Mutating a nanobody against an Aha1-like domain protein

The target was the Activator of Hsp90 ATPase homologue 1/2-like C-terminal domain-containing protein from Bacilli.

Target sequence: METAADQKVIRKEVVVNAPLDFAWFAWTLGERVAIWFAPETVIDPKVGGAYELYFIPGNKNGMNTSGCKITKLEEKKELYFTWKGPDPFADVMNQENNLTEVRVHFEELGPEQTKVIVNHIGFQEDEAWAEAFEWHTNAWADVLGSLKTALETGKGDLCCQPD

Starting nanobody, numbered sequentially along the chain: QVKLEESGGGLVQAGRSLRLSCAASEHTFSKYIAGWFRQAPGKERESVAVILPGGSATSYADSVKGRFTISRDNAKKTLYLQMNSLKPEDTAVYYCAAFSVTARAGTSWGQGTQVTVSS

Here is the predicted structure of the unmutated complex.
Amino acid sequence: METAADQKVIRKEVVVNAPLDFAWFAWTLGERVAIWFAPETVIDPKVGGAYELYFIPGNKNGMNTSGCKITKLEEKKELYFTWKGPDPFADVMNQENNLTEVRVHFEELGPEQTKVIVNHIGFQEDEAWAEAFEWHTNAWADVLGSLKTALETGKGDLCCQPD
Amino acid sequence: QVKLEESGGGLVQAGRSLRLSCAASEHTFSKYIAGWFRQAPGKERESVAVILPGGSATSYADSVKGRFTISRDNAKKTLYLQMNSLKPEDTAVYYCAAFSVTARAGTSWGQGTQVTVSS
């Protein structure tokens, strides 16, 4: 029983004044992701590799995406990974057969300008999921703002090729 | 970063109640996920309760469900933990915390307040 017409999608985008390579590395290298997204990460940039974010440093018992994995990786074009919500939404979002998916697309607009598009899919229509959807919609705006600030004003790793 | 200060801890007999408060330094506190954590001697810090911005979504550790209630008053920049039916096992230093969904804003912790529950 499929209800494709009832699926909700969060779509957010940001244009960053940074080269495509640096936008790509900002999402795929754990030490770079840790600068703008979550303070601790475990990321193995290959299909089936980990994409785990830990929002509370030193506390592994919640508020993390442990067990989440990359489901698609097309270099400098697309990155898909499964997602877990914050603890208040764990009952609906964090069941292994009910994980949502984050889909990131990269568009080169120029040598120093990249568009980053996030589509977060898999939210169900019922009331329990509606609050999770609204919360993540607002959260993605903040997250992409952090990415933009980090890429455009940061020094060191985000502004440079990886070692 | 938001500065956080806990109050309301102390010595209390089992079965009684305490209410913890956490005062935040900034109005931006209203946009943070907030929570209470505790650490008993010789144990790791554990989550007790979490509340999202807006105050409608909460989560509780199994050991405190039905006894503890987290709430927030964004106008007063204050987070609360109502602790009822206290048990000796609830003895710990209690910390409030505010979490950003971005690494750049970071996580803020209070200094902690001692709660001691006597039998």
């Amino acid at each position: 029983m499929e209800t494709a017409a009832d699926q909700k999608v969060i779509r957010k985008e940001v244009v960053v004044n940074a080269p495509l390579d640096f936008a790509w590395f900002a999402w795929t290298l754990g030490e770079r992701v840790a600068i703008w997204f979550a303070p601790e990460t475990v990321i193995d940039p290959k299909v089936g590799g980990a994409y785990e974010l830990y929002f509370i440093p030193g506390n592994k018992n919640g508020m993390n995406t442990s067990g989440c994995k990359i489901t698609k990786l097309e270099e400098k074009k697309e990155l898909y990974f499964t997602w877990k919500g914050p603890d208040p939404f764990a009952d609906v979002m964090n069941q292994e057969n009910n994980l949502t998916e984050v889909r990131v697309h990269f568009e080169e607009l120029g040598p120093e300008q990249t568009k980053v598009i996030v589509n977060h899919i898999g939210f169900q229509e019922d009331e329990a999921w509606a609050e999770a959807f609204e919360w993540h919609t607002n959260a993605w705006a903040d997250v992409l703002g952090s990415l933009k600030t980090a890429l455009e004003t940061g020094k060191g790793d985000l502004c440079c090729q990886p070692d | 970063q938001v500065k956080l200060e806990e109050s309301g801890g102390g010595l209390v007999q089992a079965g009684r109640s305490l209410r913890l408060s956490c005062a935040a330094s900034e109005h931006t506190f209203s946009k943070y996920i907030a929570g209470w954590f505790r650490q008993a001697p010789g144990k790791e810090r554990e989550s007790v309760a979490v509340i999202l911005p807006g105050g409608s979504a909460t989560s509780y550790a199994d050991s405190v469900k039905g006894r503890f209630t987290i709430s927030r008053d964004n106008a007063k920049k204050t987070l609360y933990l109502q602790m009822n039916s206290l048990k000796p096992e609830d003895t710990a230093v209690y910390y409030c915390a505010a979490f950003s969904v971005t690494a750049r804003a970071g996580t803020s912790w209070g200094q902690g307040t001692q709660v001691t529950v006597s039998s």

Nothing here was measured; every structure and every effect on binding is a prediction.

In round 1, a binder carrying p.Ala57Ser, p.Thr102Glu and p.Ala103Ser was predicted to have far lower affinity than the starting design, which remained the baseline. In CDR3, Thr102 had rested on target Val143 and Ser146, while Ala103 had fitted against target Trp36, Ala38 and Pro39, its backbone hydrogen-bonded to that of target Phe37. Neither replacement held a stable contact. Ser57 in CDR2 traded packing on target Phe89 for a hydrogen bond to target Glu131. Losing the CDR3 anchor seemed the likeliest cause, though no single mutation could be blamed.

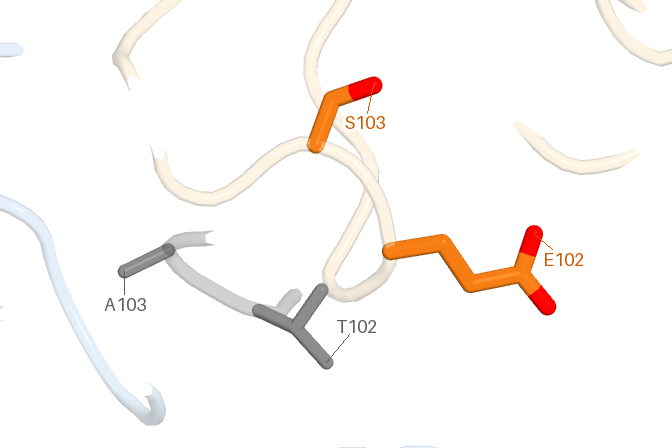
The p.Ala103Ser and p.Thr102Glu sites with the old binder laid onto the new pose; in close-ups, old side chains are gray, new ones orange and any target residues blue. Dashes in these pictures mark polar contacts in a single prediction; the text counts only contacts that most of the models share.

After p.Ser100Asn in round 2, the binder showed roughly the same computed affinity as the baseline. This CDR3 serine had no stable partner, and asparagine only grazed target Phe55. Binder Ile33 picked up target Pro86, while binder Leu52 and Ala57 let go of target Trp135 and Phe89, respectively. The mutation was not kept.

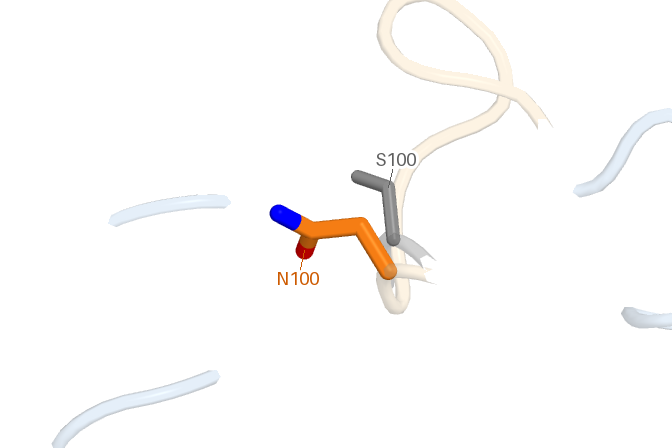
A close view of p.Ser100Asn.

Per the model, binding moved upward after p.Thr107Val in round 3, and this became the baseline. The CDR3 threonine had brushed target Phe55 and Pro57, and valine added an equally light touch on target Ile56. Swapping a hydroxyl for a methyl preserves the branched shape, and probably suited this nonpolar target loop better.

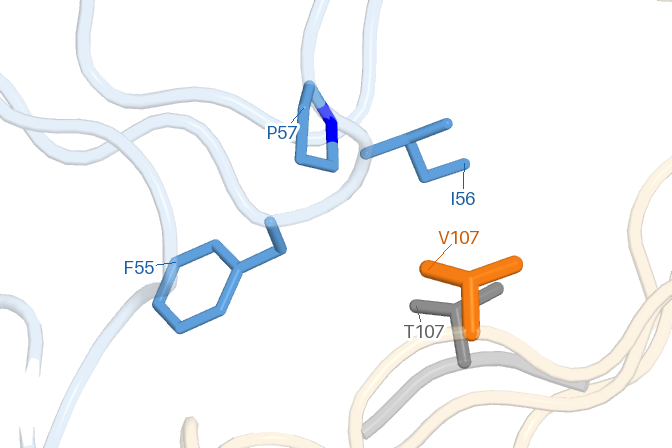
The p.Thr107Val site with target Phe55, Ile56 and Pro57.

Introducing p.Phe99Tyr, p.Ser100Asn and p.Ala103Thr into CDR3 in round 4 lowered predicted affinity sharply, and the set was dropped. Binder Phe99 had lain against target Ile56 and Met63; tyrosine instead met target Pro39 and Phe55 and hydrogen-bonded to the backbone of target Phe37. Binder residue 103 gave up its backbone pairing with target Trp36 and Phe37 for a backbone hydrogen bond to target Ser146. Binder Asn100 had no lasting contact, and binder Val101 lost target Ala139. Since Asn100 alone had been tolerated, suspicion fell on the other two mutations, without separating them.

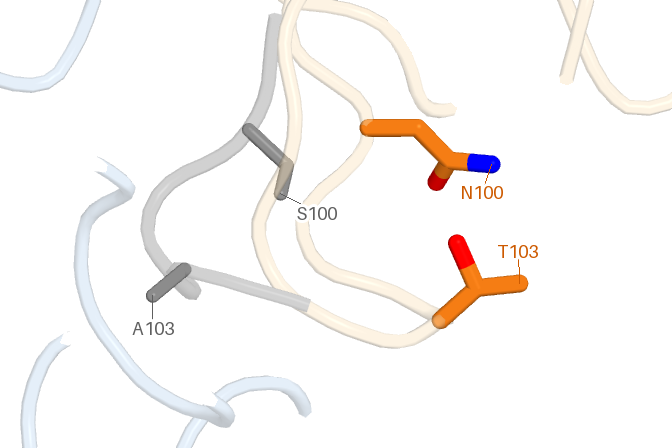
The p.Ala103Thr and p.Ser100Asn sites, with the old binder laid onto the new pose.

Under p.Leu52Phe in round 5, modelled binding was far worse, so leucine stayed. Both side chains at this CDR2 position lay against target Pro86, Pro88, Phe89 and Trp135, so the contacts did not explain the loss. The larger, rigid ring may have been hard to accommodate among the target's own rings.

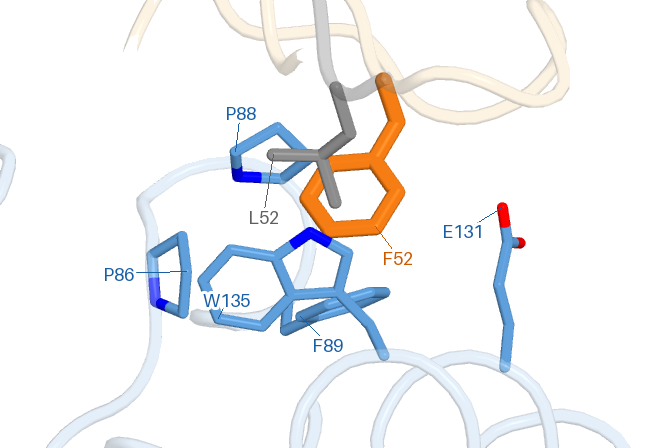
The p.Leu52Phe site with target Pro86, Pro88, Phe89, Glu131 and Trp135.

With p.Phe99Glu in round 6, the binder's predicted hold loosened greatly, and the baseline stood. The nanobody adopted a different pose, in which Glu99 sat against target Phe22 and formed a salt bridge with target Arg32. Burying a carboxylate against the former partners, target Ile56 and Met63, would presumably have been costly, and the new ion pair did not appear to compensate.

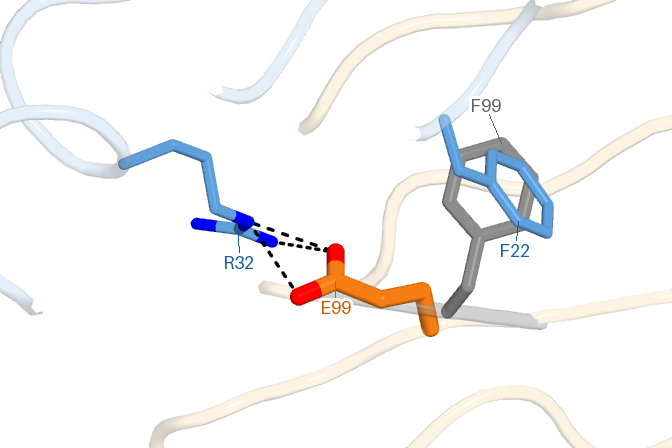
The p.Phe99Glu site with target Phe22 and Arg32, the old binder laid onto the new pose.

When the binder carried p.Val50Ile, p.Leu52Glu and p.Arg104Gln in round 7, its computed affinity held about steady, and none was retained. In CDR2, Ile50 reached target Met63 and Asp87 as well as valine's partner, Pro88. Binder Glu52 kept target Pro88 and Phe89 but lost Pro86 and Trp135, and sat near the like charge of target Glu131. In CDR3, Gln104 replaced packing on target Ser146 and Thr149 with hydrogen bonds to that serine's backbone and side chain. Elsewhere, binder Ile33, Pro53 and Val101 gained contacts, while binder Ser59 lost target Pro88. Gains and penalties may have cancelled, or each may have been small.

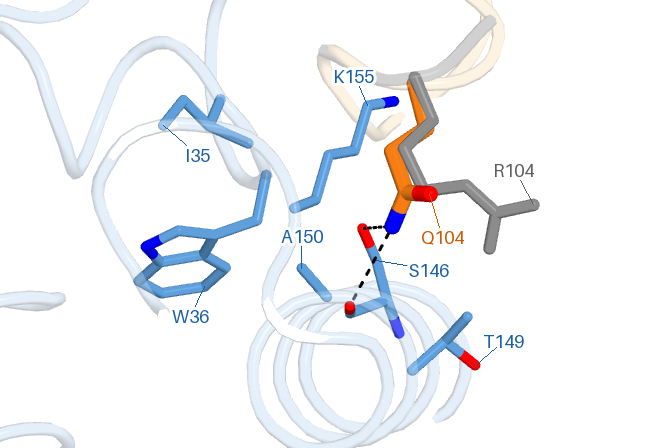
The p.Arg104Gln site with target Ile35, Trp36, Ser146, Thr149, Ala150 and Lys155.

After p.Phe99Leu in round 8, the binder showed a large loss in predicted affinity, and the mutation was discarded. The variant could not be placed reliably on the target, so there were no new contacts to compare with phenylalanine's seat on target Ile56 and Met63. Hydrophobicity alone was apparently not enough here.

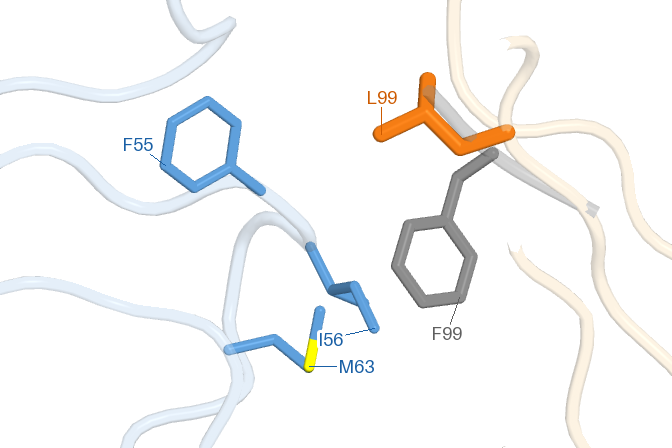
The p.Phe99Leu variant laid onto the earlier pose, with target Phe55, Ile56 and Met63.

In round 9, modelled binding after p.Ser59Thr moved steeply downward, and serine was retained. This CDR2 serine had nestled against target Asp87 and Pro88. Threonine stayed on that aspartate and hydrogen-bonded to its backbone, but lost the proline. The extra methyl perhaps spoiled a close fit, although the contact change was modest for so large an effect.

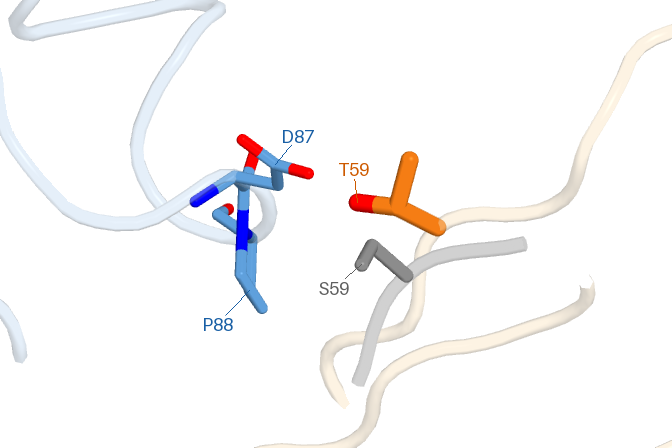
The p.Ser59Thr site with target Asp87 and Pro88.

Introducing p.Phe99Ile in round 10 raised predicted affinity, and it joined Val107 in the baseline. Isoleucine kept phenylalanine's partners, target Ile56 and Met63. Binder Ile33 gained target Pro86, binder Pro53 gained target Trp135, and binder Leu52 shifted from that tryptophan to target Glu131. Given how poorly its isomer leucine had fared, shape seemed decisive: branching next to the backbone may have preserved the hydrophobic contact while letting neighbouring loops settle.

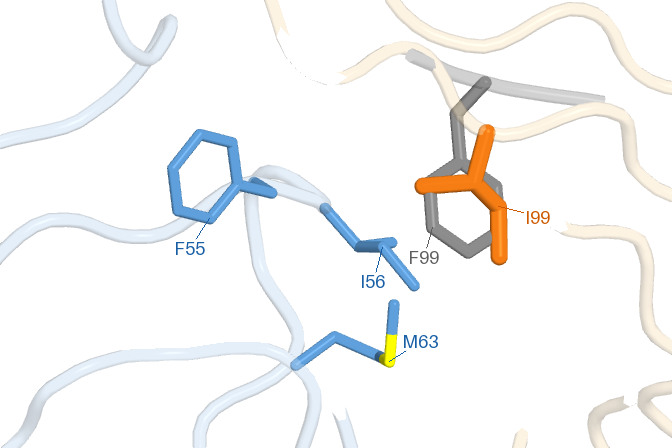
The p.Phe99Ile site with target Phe55, Ile56 and Met63.

Under p.Tyr32Leu, p.Val101Pro and p.Ala105Gly in round 11, computed binding was better, and all three entered the baseline. Neither residue 32 in CDR1 nor residue 105 in CDR3 had a stable target contact before or after. Binder Pro101 kept valine's packing on target Trp135 and Ala139 but lost target Val143, while binder Thr102 gained target Asp142. Proline restricts the backbone and might have set CDR3 favourably against this target helix, but this round alone could not assign credit.

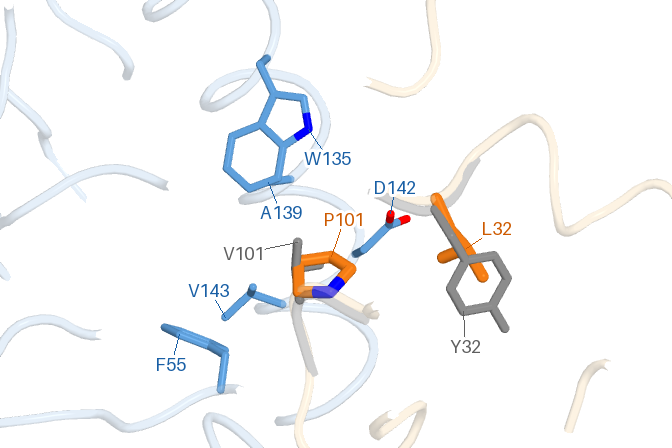
The p.Val101Pro and p.Tyr32Leu sites with target Phe55, Trp135, Ala139, Asp142 and Val143.

With p.Ser56Leu in round 12, the predicted hold on the target was essentially unchanged, and serine stayed. Its hydrogen bond from CDR2 to target Glu131 gave way to a glancing contact from leucine. That bond was probably worth little, as is common where water competes for the same groups.

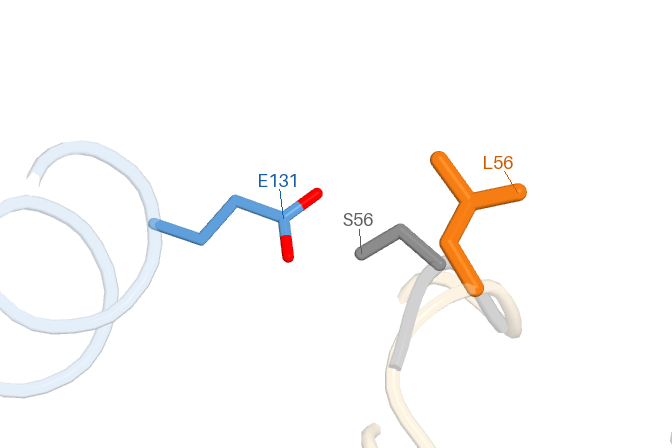
The p.Ser56Leu site with target Glu131.

Carrying p.Ala57Leu in round 13, the binder was expected to keep about the same affinity, and the baseline was left alone. Alanine had only skimmed target Pro88 and Glu131, whereas leucine reached target Phe89. The position seemed to have room for a larger side chain without rewarding it.

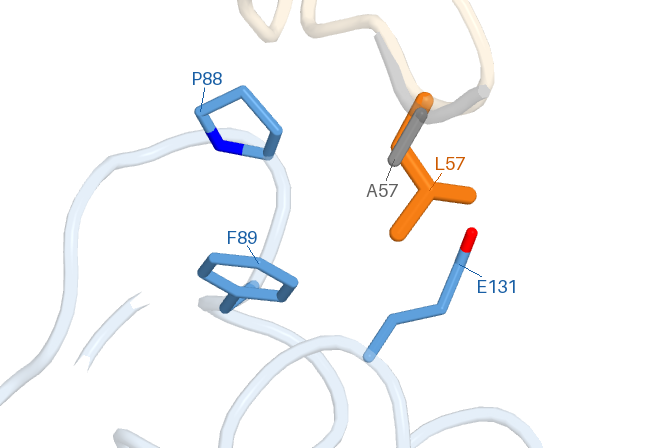
The p.Ala57Leu site with target Pro88, Phe89 and Glu131.

After p.Thr58Phe in round 14, computed affinity was on a par with the baseline, and the mutation was set aside. Threonine and phenylalanine alike made only marginal contact with target Pro88, suggesting that this CDR2 position offered a ring little surface to bury against.

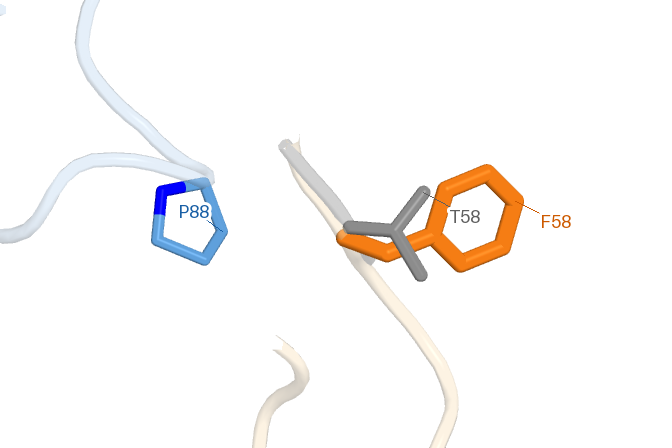
The p.Thr58Phe site with target Pro88.

Per the model, binding moved downward after p.Pro101Val in round 15, so proline stayed. Valine recovered target Val143, but binder Thr102 lost target Asp142, and binder Leu52 replaced binder Pro53 on target Trp135. Because binder Leu32 and Gly105 were still present, this reversal isolated a contribution from proline, plausibly through loop shape, since valine itself touched more of the helix.

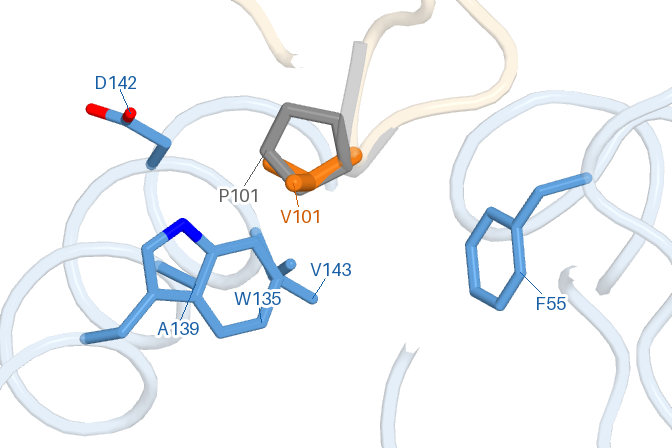
The p.Pro101Val site with target Phe55, Trp135, Ala139, Asp142 and Val143.

Introducing p.Leu52Asn in round 16 kept predicted affinity about level, and it was not adopted. Asparagine held target Phe89 but lost target Pro88, which binder Ser59 also released. Binder Ala57 took up both of those target residues, and binder Val50 gained target Asp87. Taken with the glutamate and phenylalanine variants, this suggested that position 52 tolerated polarity more readily than aromatic bulk.

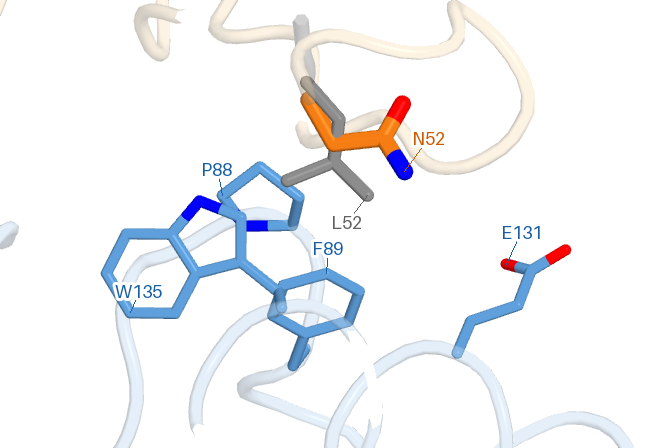
The p.Leu52Asn site with target Pro88, Phe89, Glu131 and Trp135.

The best design overall came from round 11 and carried p.Tyr32Leu, p.Phe99Ile, p.Val101Pro, p.Ala105Gly and p.Thr107Val. It was predicted to bind far better than the starting nanobody, with a confidently modelled interface.

Final sequence: QVKLEESGGGLVQAGRSLRLSCAASEHTFSKLIAGWFRQAPGKERESVAVILPGGSATSYADSVKGRFTISRDNAKKTLYLQMNSLKPEDTAVYYCAAISPTARGGVSWGQGTQVTVSS

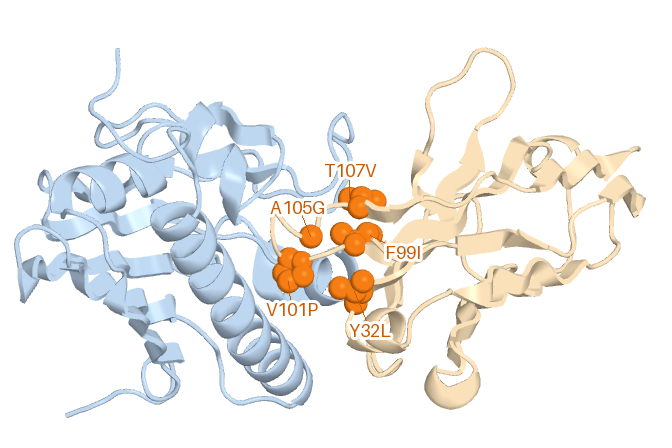
The whole final complex, with the target pale blue, the binder pale orange and side chains that differ from the start as orange spheres.

Taken together, the predictions favoured a closely fitted, largely nonpolar CDR3. Binder Ile99 lay on target Ile56 and Met63, and binder Val107 and framework Phe37 and Trp109 also gathered around that target isoleucine. Binder Pro101 and Thr102 followed the target helix from Trp135 to Ser146, and binder Arg104 reached target Trp36, Ser146 and Thr149. The small binder Ala103 paired its backbone with target Trp36 and Phe37. Both variants that replaced it fared far worse, though each carried other mutations.

Across the rest of the interface, the favoured design kept binder Ile33, Val50, Leu52 and a small Ser59 against the target loop from Pro86 to Phe89, with binder Ile33 and Pro53 on target Trp135. Larger hydrophobic residues at binder positions 56 to 58 brought no predicted benefit. The predictions argued against glutamate or leucine at binder position 99, phenylalanine at 52, threonine at 59 and a return to valine at 101, and appeared to reward side-chain and loop shape above added hydrogen bonds or charge.